Mutating a nanobody against a Zobellia galactanivorans protein

The target is a T9SS type A sorting domain-containing protein from Zobellia galactanivorans.

Target sequence: MEAHPILGRDIYPNPVLDGILYLEGIDADTKNISIYSMMGYRVKSWVPDTSTKTPSIDLGQLDTGTYIMVIESNKRKIIKMIYKV

Starting nanobody, numbered sequentially: QVQLVESGGGSVQAGGSLRLSCAASGYISSNIIFGWFRQAPGKEREGVAALFARGGATYYADSVKGRFTVSLDNAKNTVYLQMNSLKPEDTALYYCAAVQVDTETDSPPFLYDYWGQGTQVTVSA

Predicted structure:
Amino acid sequence: MEAHPILGRDIYPNPVLDGILYLEGIDADTKNISIYSMMGYRVKSWVPDTSTKTPSIDLGQLDTGTYIMVIESNKRKIIKMIYKV
Amino acid sequence: QVQLVESGGGSVQAGGSLRLSCAASGYISSNIIFGWFRQAPGKEREGVAALFARGGATYYADSVKGRFTVSLDNAKNTVYLQMNSLKPEDTALYYCAAVQVDTETDSPPFLYDYWGQGTQVTVSA
Repeated sequence: MEAHPILGRDIYPNPVLDGILYLEGIDADTKNISIYSMMGYRVKSWVPDTSTKTPSIDLGQLDTGTYIMVIESNKRKIIKMIYKV
Repeated sequence: QVQLVESGGGSVQAGGSLRLSCAASGYISSNIIFGWFRQAPGKEREGVAALFARGGATYYADSVKGRFTVSLDNAKNTVYLQMNSLKPEDTALYYCAAVQVDTETDSPPFLYDYWGQGTQVTVSA
């Protein structure tokens, strides 16, 4: 299977400055969102509230660093790099 | 469709050095993260080092910082893991892995999508 670039989906702020990340434009059928460390450990996982236009997540407990966010819907996953300050 | 082939494993005495190579082929964008993982017998697989191809940022497990260096040769699409000051506890099967970021796919939900077959590193006392 081939990966396709994604444009126009907004996850902000990136870098995450105050621990809160906003998820604009995620699909209504999103089943799960996970945050992984660069070493492959899943450090957070949740089901977003897709009834709002811009759900948010508190990443205040994560150490400063680079992480990978995986957003999963039916047959698709979206993979985004995030930086938490 | 990324294929990864590791090489460079072998046996070395403690204090020695080895360099692992991971040749990557297929469709490769600059938005790719390469990771090195290892698994010792009876232990869970653990992350060792990672490199984001765009910009060259590198990341290391605490247990290998200062001893291991990950790098990328863009012309050859080959990722290296230089391992210095090796210890017996570094003995493991080492895997190269990759994931493309800022993408969408229909693959299973595991983070790193592409994996090599592994190369053995054995460090004797």

All structures here are predicted, and every verdict on binding is computed from them rather than measured.

Round 1. The starting nanobody, our first reference, receives F52→Y, D102→N and D106→E. In CDR2, F52 packs against target M81. In CDR3, D102 makes backbone hydrogen bonds with target I6 and I79 and a salt bridge with K80, while D106 grazes M1 and K75. Predicted binding is essentially unchanged, so the reference stays. Y52 still meets M81, E106 remains peripheral, and N102 keeps only the I79 bond, suggesting that the salt bridge is dispensable.

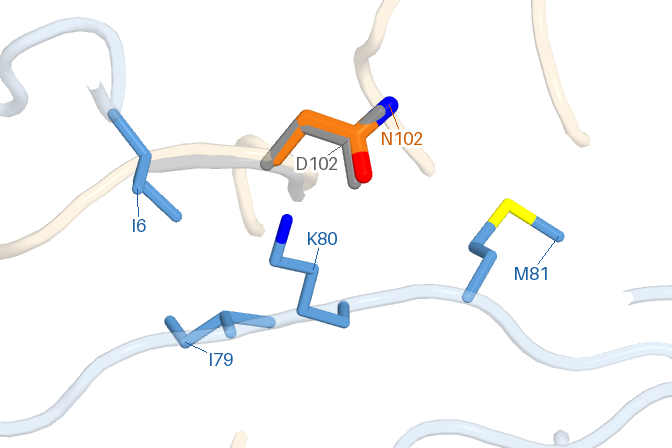
D102→N near target I6, I79, K80 and M81, with the old side chain gray, the new one orange and target residues blue. Each close-up shows one of several predicted models, with close polar atoms joined by dashes; the text goes by what most predictions agree on, which may be fewer bonds.

Round 2. A50→L enlarges a CDR2 residue that only brushes target M38 and M39. The mutation is predicted to destabilize the complex and is dropped. Leucine reaches target M38 and I68, but the nanobody docks differently, perhaps because the original arrangement has no room for it.

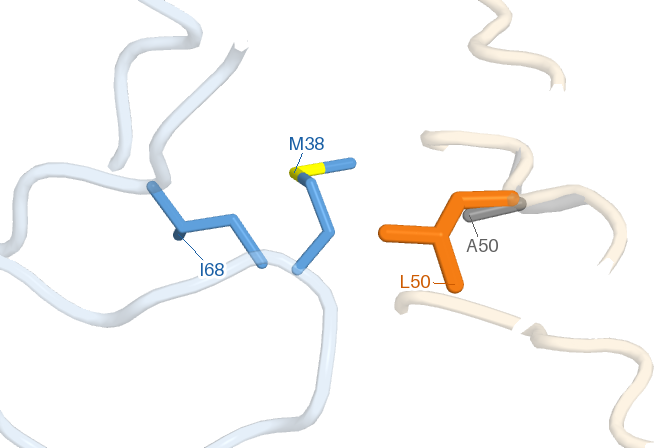
A50→L near target M38 and I68, with the old binder laid onto the new pose.

Round 3. Y112→R replaces a CDR3 tyrosine that hydrogen-bonds to the backbone of target M38. The variant is expected to be a far weaker binder and is discarded. No reliable docking emerges; a flexible, charged side chain may be a poor substitute for an aromatic ring here.

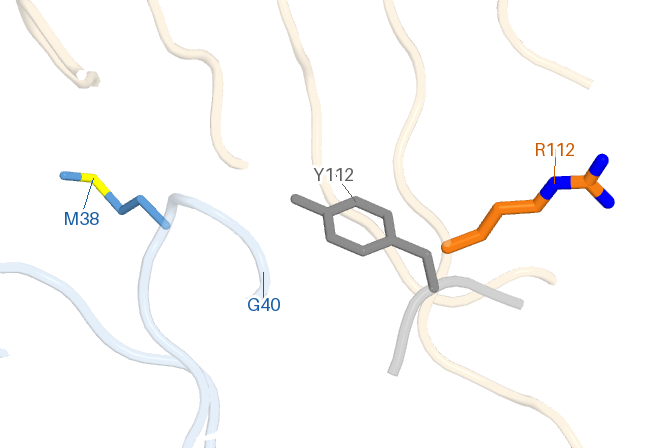
Y112→R near target M38 and G40.

Round 4. Y59→M, D102→S and Y114→F come together. Y59, in CDR2, lies against target M38 and T66 and hydrogen-bonds to T66; D102 holds I6, I79 and K80; Y114 skims M1. This nanobody is predicted to bind more weakly and is set aside. The pose shifts, with M59 on target T66, I68 and M81, S102 bonded to K77, and F114 making no lasting contact. Binder T103 also loses its backbone bond to target I79, so disrupted CDR3 pairing may contribute.

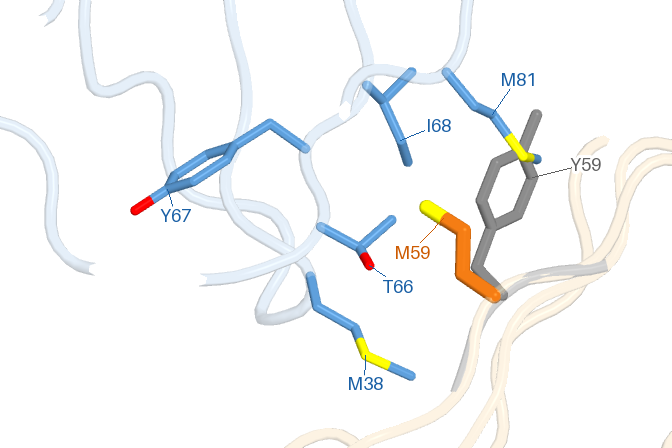
Y59→M near target M38, T66, I68 and M81, with the old binder laid onto the new pose.

Round 5. D102→F puts an aromatic ring on the residue linked to target I6, I79 and K80. On its own, it is predicted to destabilize the complex, and the reference stands. F102 rests on target K77 in a different pose. The ring probably cannot fit where the short, polar aspartate pairs with the target's backbone.

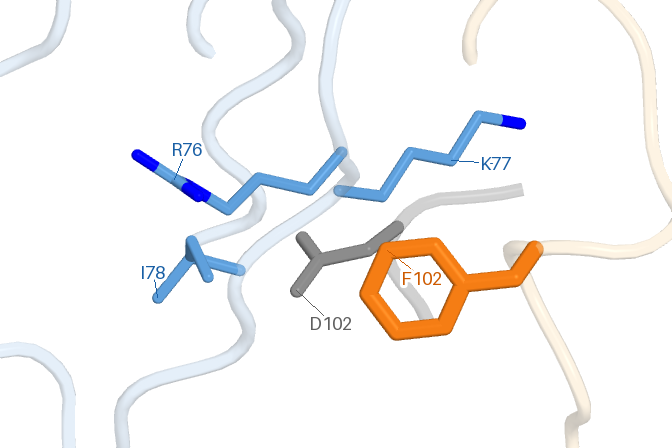
D102→F near target R76, K77 and I78, with the old binder laid onto the new pose.

Round 6. Q100→W alters a CDR3 residue at the fringe of target I79, and Y112→K replaces the partner of target M38's backbone. The pair is predicted to bind far more weakly and is rejected. No dependable pose is found. The resemblance to round 3 points to the positive charge or lost tyrosine at 112, though tryptophan's share is unknown.

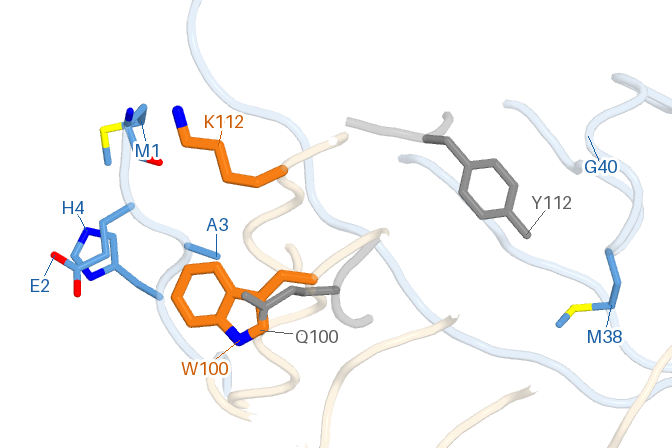
Y112→K and Q100→W near target M1 to H4, M38 and G40, with the variant laid onto the earlier design's pose.

Round 7. T103→N, T105→E and P109→K all fall in CDR3. T103 packs against target A3 and H4 and pairs backbones with I79, T105 pairs with K77, and P109 lightly touches Y36, E72 and K77. A weaker binder is expected, so none is kept. In a different pose, N103 and E105 both bond to target K77, and K109 to R42. The original strand pairing seems lost, but no single mutation can be blamed.

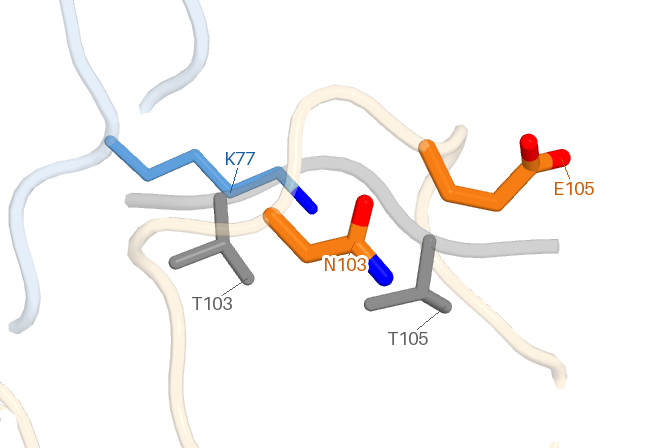
T103→N and T105→E near target K77, with the old binder laid onto the new pose.

Round 8. V99→L changes a CDR3 residue resting on target I79, while D102→S shortens the partner of I6, I79 and K80. Together they are predicted to destabilize the complex and are dropped. L99 stays on I79, but the pose slips, S102 merely grazes target K77, and binder T103 loses its I79 bond. That loss also occurs in round 4, casting suspicion on the shared serine.

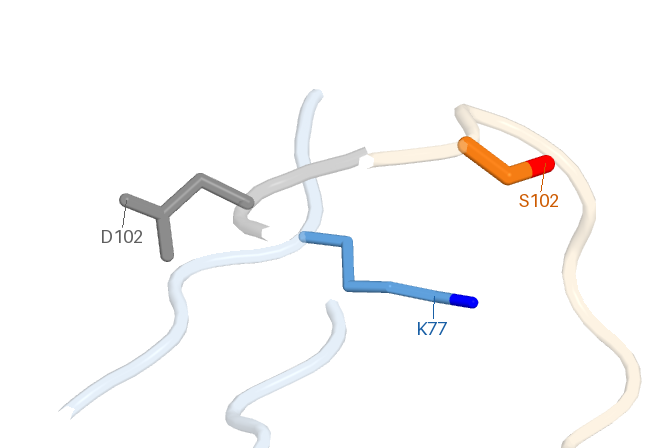
D102→S near target K77, with the old binder laid onto the new pose.

Round 9. Q100→Y replaces the glutamine that scarcely reaches target I79. The variant is predicted to bind more tightly and becomes the reference. Y100 packs against target A3. Binder D102 gains a hydrogen bond to target M81's backbone, and binder E104 gains a salt bridge with R9 and packing on I78, although binder Y59 loses its bond to T66. The ring probably helps seat CDR3 against the target's N-terminal segment.

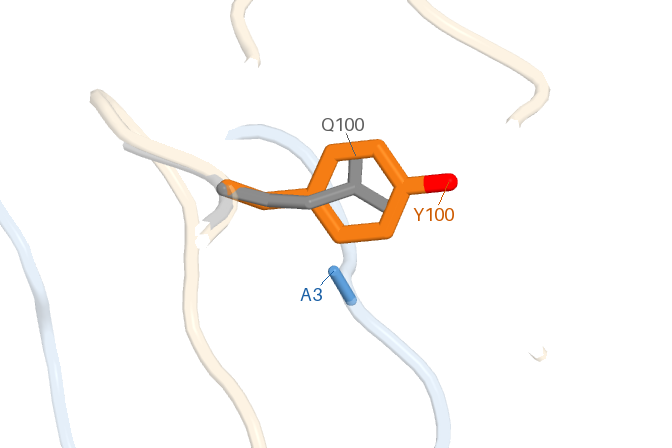
Q100→Y near target A3.

Round 10. T103→P changes the threonine that touches target A3 and H4 and pairs with I79. The complex is predicted to be greatly destabilized, and the reference stands. No credible docking remains. Proline lacks an amide hydrogen and restricts the backbone, either of which could break the strand pairing.

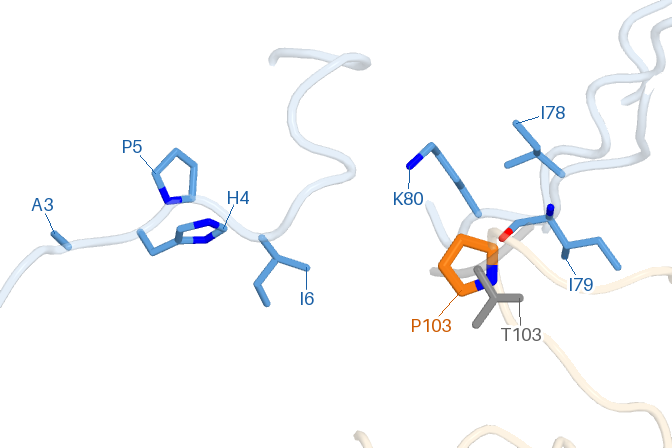
T103→P near target A3 to I6 and I78 to K80.

Round 11. F52→Y, D102→N and T103→S are combined. F52 contacts target M81, D102 bonds to I6, I79, K80 and M81, and T103 meets A3, H4 and I79. The variant is expected to bind about as well as the reference, which is retained. Y52 stays on M81, N102 keeps every bond but the salt bridge, and S103 keeps the I79 bond without the packing. Preserved backbone pairing may explain the tolerance.

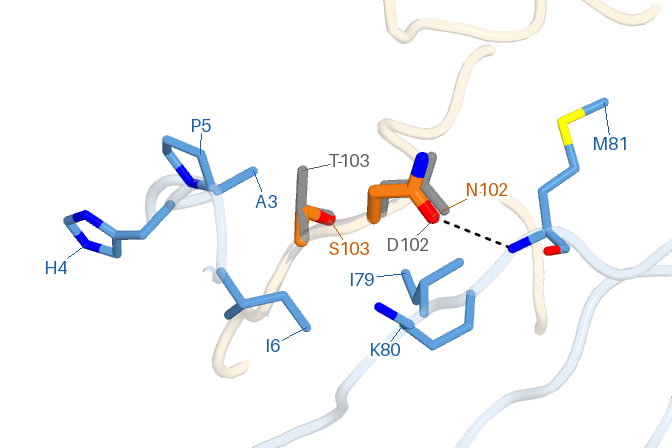
D102→N and T103→S near target A3 to I6 and I79 to M81.

Round 12. The mutations are T103→I, D106→R and S107→P. T103 sits against target A3, H4 and I79, D106 brushes M1, E2 and K75, and S107 hydrogen-bonds to K77. Weaker binding is predicted, and the set is discarded. I103 keeps its I79 bond and packs against A3 and I79, P107 lies on target K75 and R76, and binder Y100 loses A3. R106 hovers near target K75 and K77, where like charges may be unfavorable, but the effects cannot be separated.

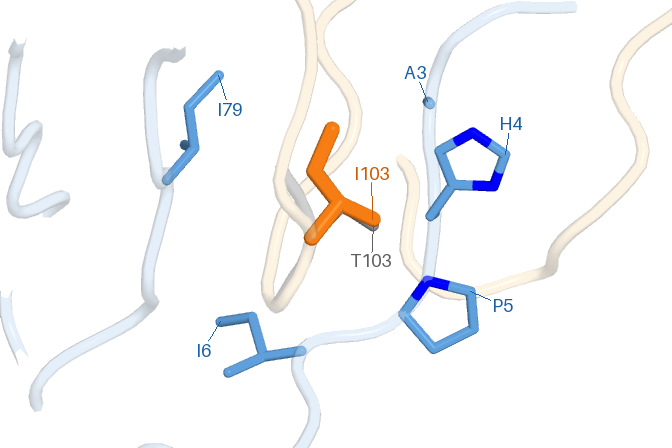
T103→I near target A3 to I6 and I79.

Round 13. T105→L alters a residue whose backbone pairs with target K77. The result is expected to be a weaker binder and is not kept. Leucine preserves that bond and packs against target A3 and I79, but binder T103 loses A3 and binder S107 loses K77. Binder D106 bonds to target E2's backbone, bringing two negative charges close. The added bulk seems to displace its neighbors.

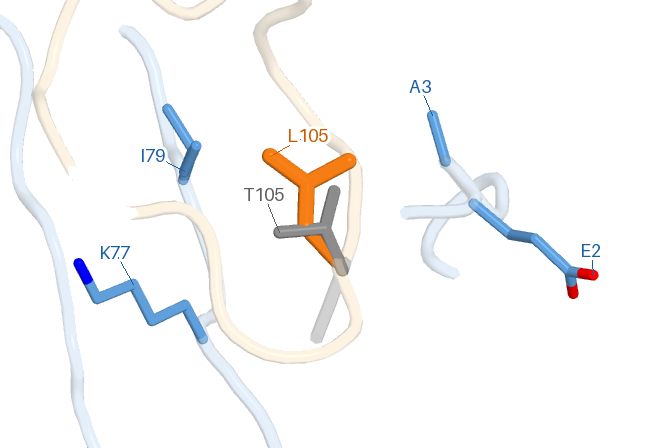
T105→L near target E2, A3, K77 and I79.

Round 14. I33→L accompanies D102→H and T105→S. I33, in CDR1, covers target M38, I68 and M81; D102 bonds to I6, I79, K80 and M81; T105 pairs with K77. The trio is predicted to destabilize the complex severely and is rejected. The pose shifts, L33 loses M81, H102 only packs against I79, and S105 hardly reaches the target. Losing backbone bonds at two CDR3 positions is a plausible cause.

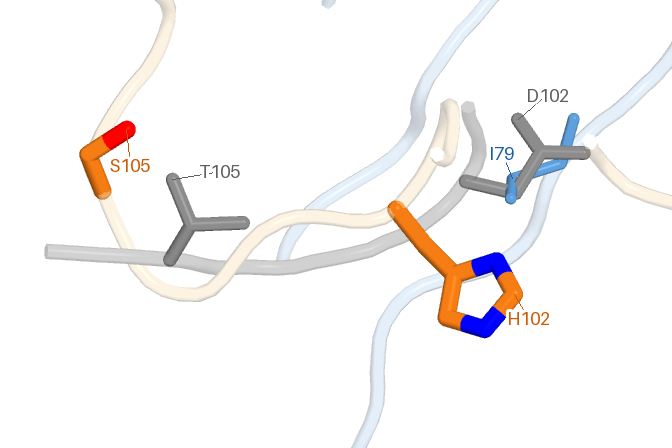
D102→H and T105→S near target I79, with the old binder laid onto the new pose.

Round 15. V99→I, D102→N and P108→G are applied together. V99 rests on target I79, D102 engages I6, I79, K80 and M81, and P108 has a backbone hydrogen bond to K77. A stronger binder is expected, and all three enter the reference. I99 stays on I79, N102 retains the I79 and M81 bonds, and G108 only brushes K77. The contacts do not explain the gain, though isoleucine might pack more fully or glycine relax the loop.

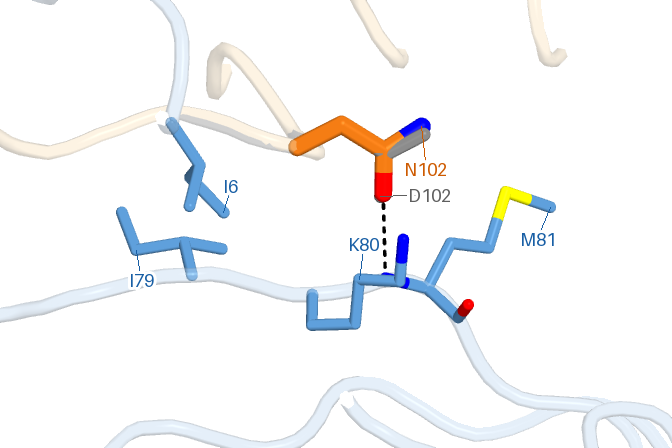
D102→N near target I6, I79, K80 and M81.

Round 16. D106→I changes a residue now lying against target M1, and F110→D one that skims target K77. This pair is predicted to stabilize the complex and is carried forward. I106 stays on M1 and D110 remains at the edge of K77, while binder T103 gains packing on target I79 and framework F37 loses target M39. Isoleucine may suit the nonpolar methionine and aspartate the nearby lysine, but neither is tested alone.

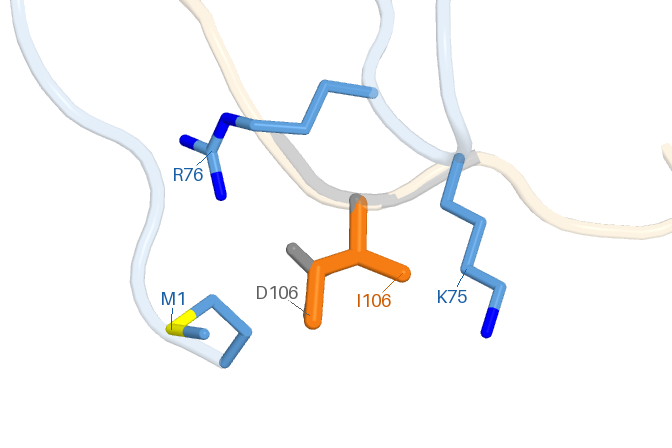
D106→I near target M1, K75 and R76.

Round 17. F52→Y, this time alone, adds a hydroxyl to the ring on target M81. It is predicted to leave stability about the same, so the reference keeps phenylalanine. Y52 packs as before, and binder Y114 gains a bond to target M1's backbone. The shared ring apparently does the work.

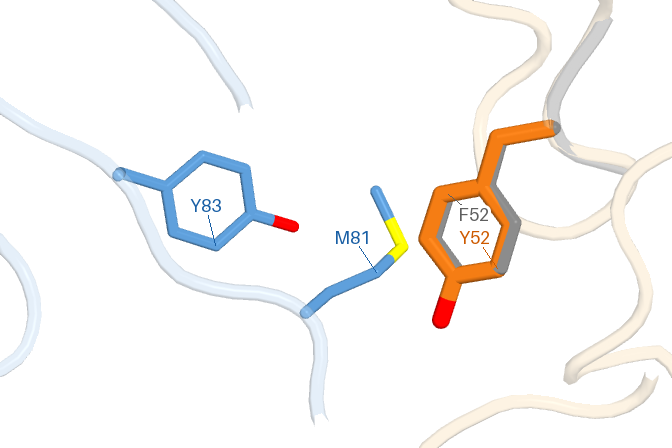
F52→Y near target M81 and Y83.

Round 18. T103→S, L111→I and D113→N are made in CDR3. T103 contacts target A3, H4 and I79, L111 packs against Y36 and I68, and D113 forms a salt bridge with K77. The variant is predicted to bind more weakly and is dropped. I111 keeps its partners, S103 retains only the I79 backbone bond, N113 loses steady contact, and binder S107 releases target K75 and R76. Since serine is tolerated in round 11, the lost salt bridge is a reasonable but unproven suspect.

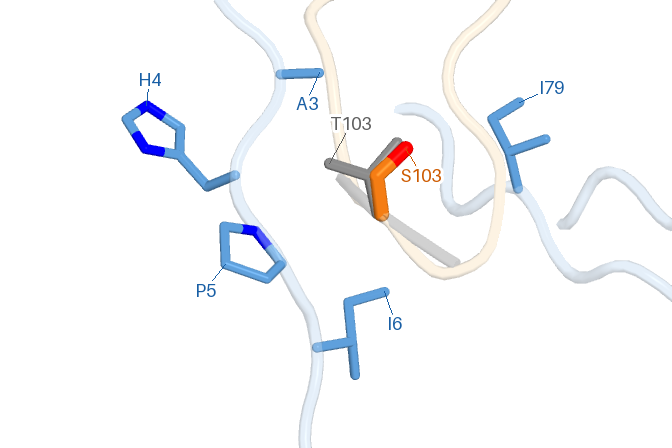
T103→S near target A3 to I6 and I79.

The best design is the round 16 reference, carrying V99→I, Q100→Y, D102→N, D106→I, P108→G and F110→D. Its interface is modelled with confidence, and it is predicted to bind far more tightly than the starting nanobody.

Final sequence: QVQLVESGGGSVQAGGSLRLSCAASGYISSNIIFGWFRQAPGKEREGVAALFARGGATYYADSVKGRFTVSLDNAKNTVYLQMNSLKPEDTALYYCAAIYVNTETISGPDLYDYWGQGTQVTVSA

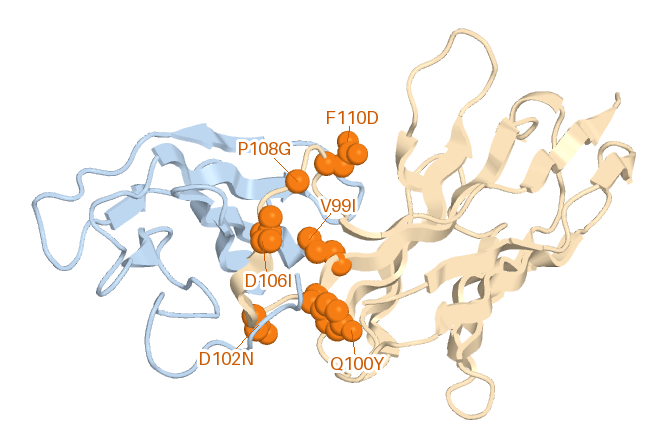
The final complex, with the target pale blue, the binder pale orange and side chains that differ from the start as orange spheres.

The predictions favor a CDR3 whose residues 102 to 107 form backbone bonds with the target's K75 to M81 stretch and its N-terminal H4 and I6. That pairing appears to need aspartate or asparagine at binder 102 and is well served by threonines at 103 and 105. Binder E104 and D113 supply negative charges for target R76 and K77, whereas the salt bridge to K80 seems expendable.

Around this core, the models favor nonpolar packing: binder I33, Y59 and L111 over the target's Y36, M38, T66 and I68 patch, an aromatic ring at 52 on M81, and I99 and V101 on I79. Binder Y100, against target A3, is the only gain traced to a single mutation; I106, G108 and D110 are supported only in combination.

The predictions argue against leucine at binder 50 or 105, phenylalanine at 102, proline at 103, and replacing Y112 with a positive residue. Serine and histidine at 102 are also suspect, though tested only alongside other mutations. Extra contacts appear to help little when they disturb the CDR3 pairing.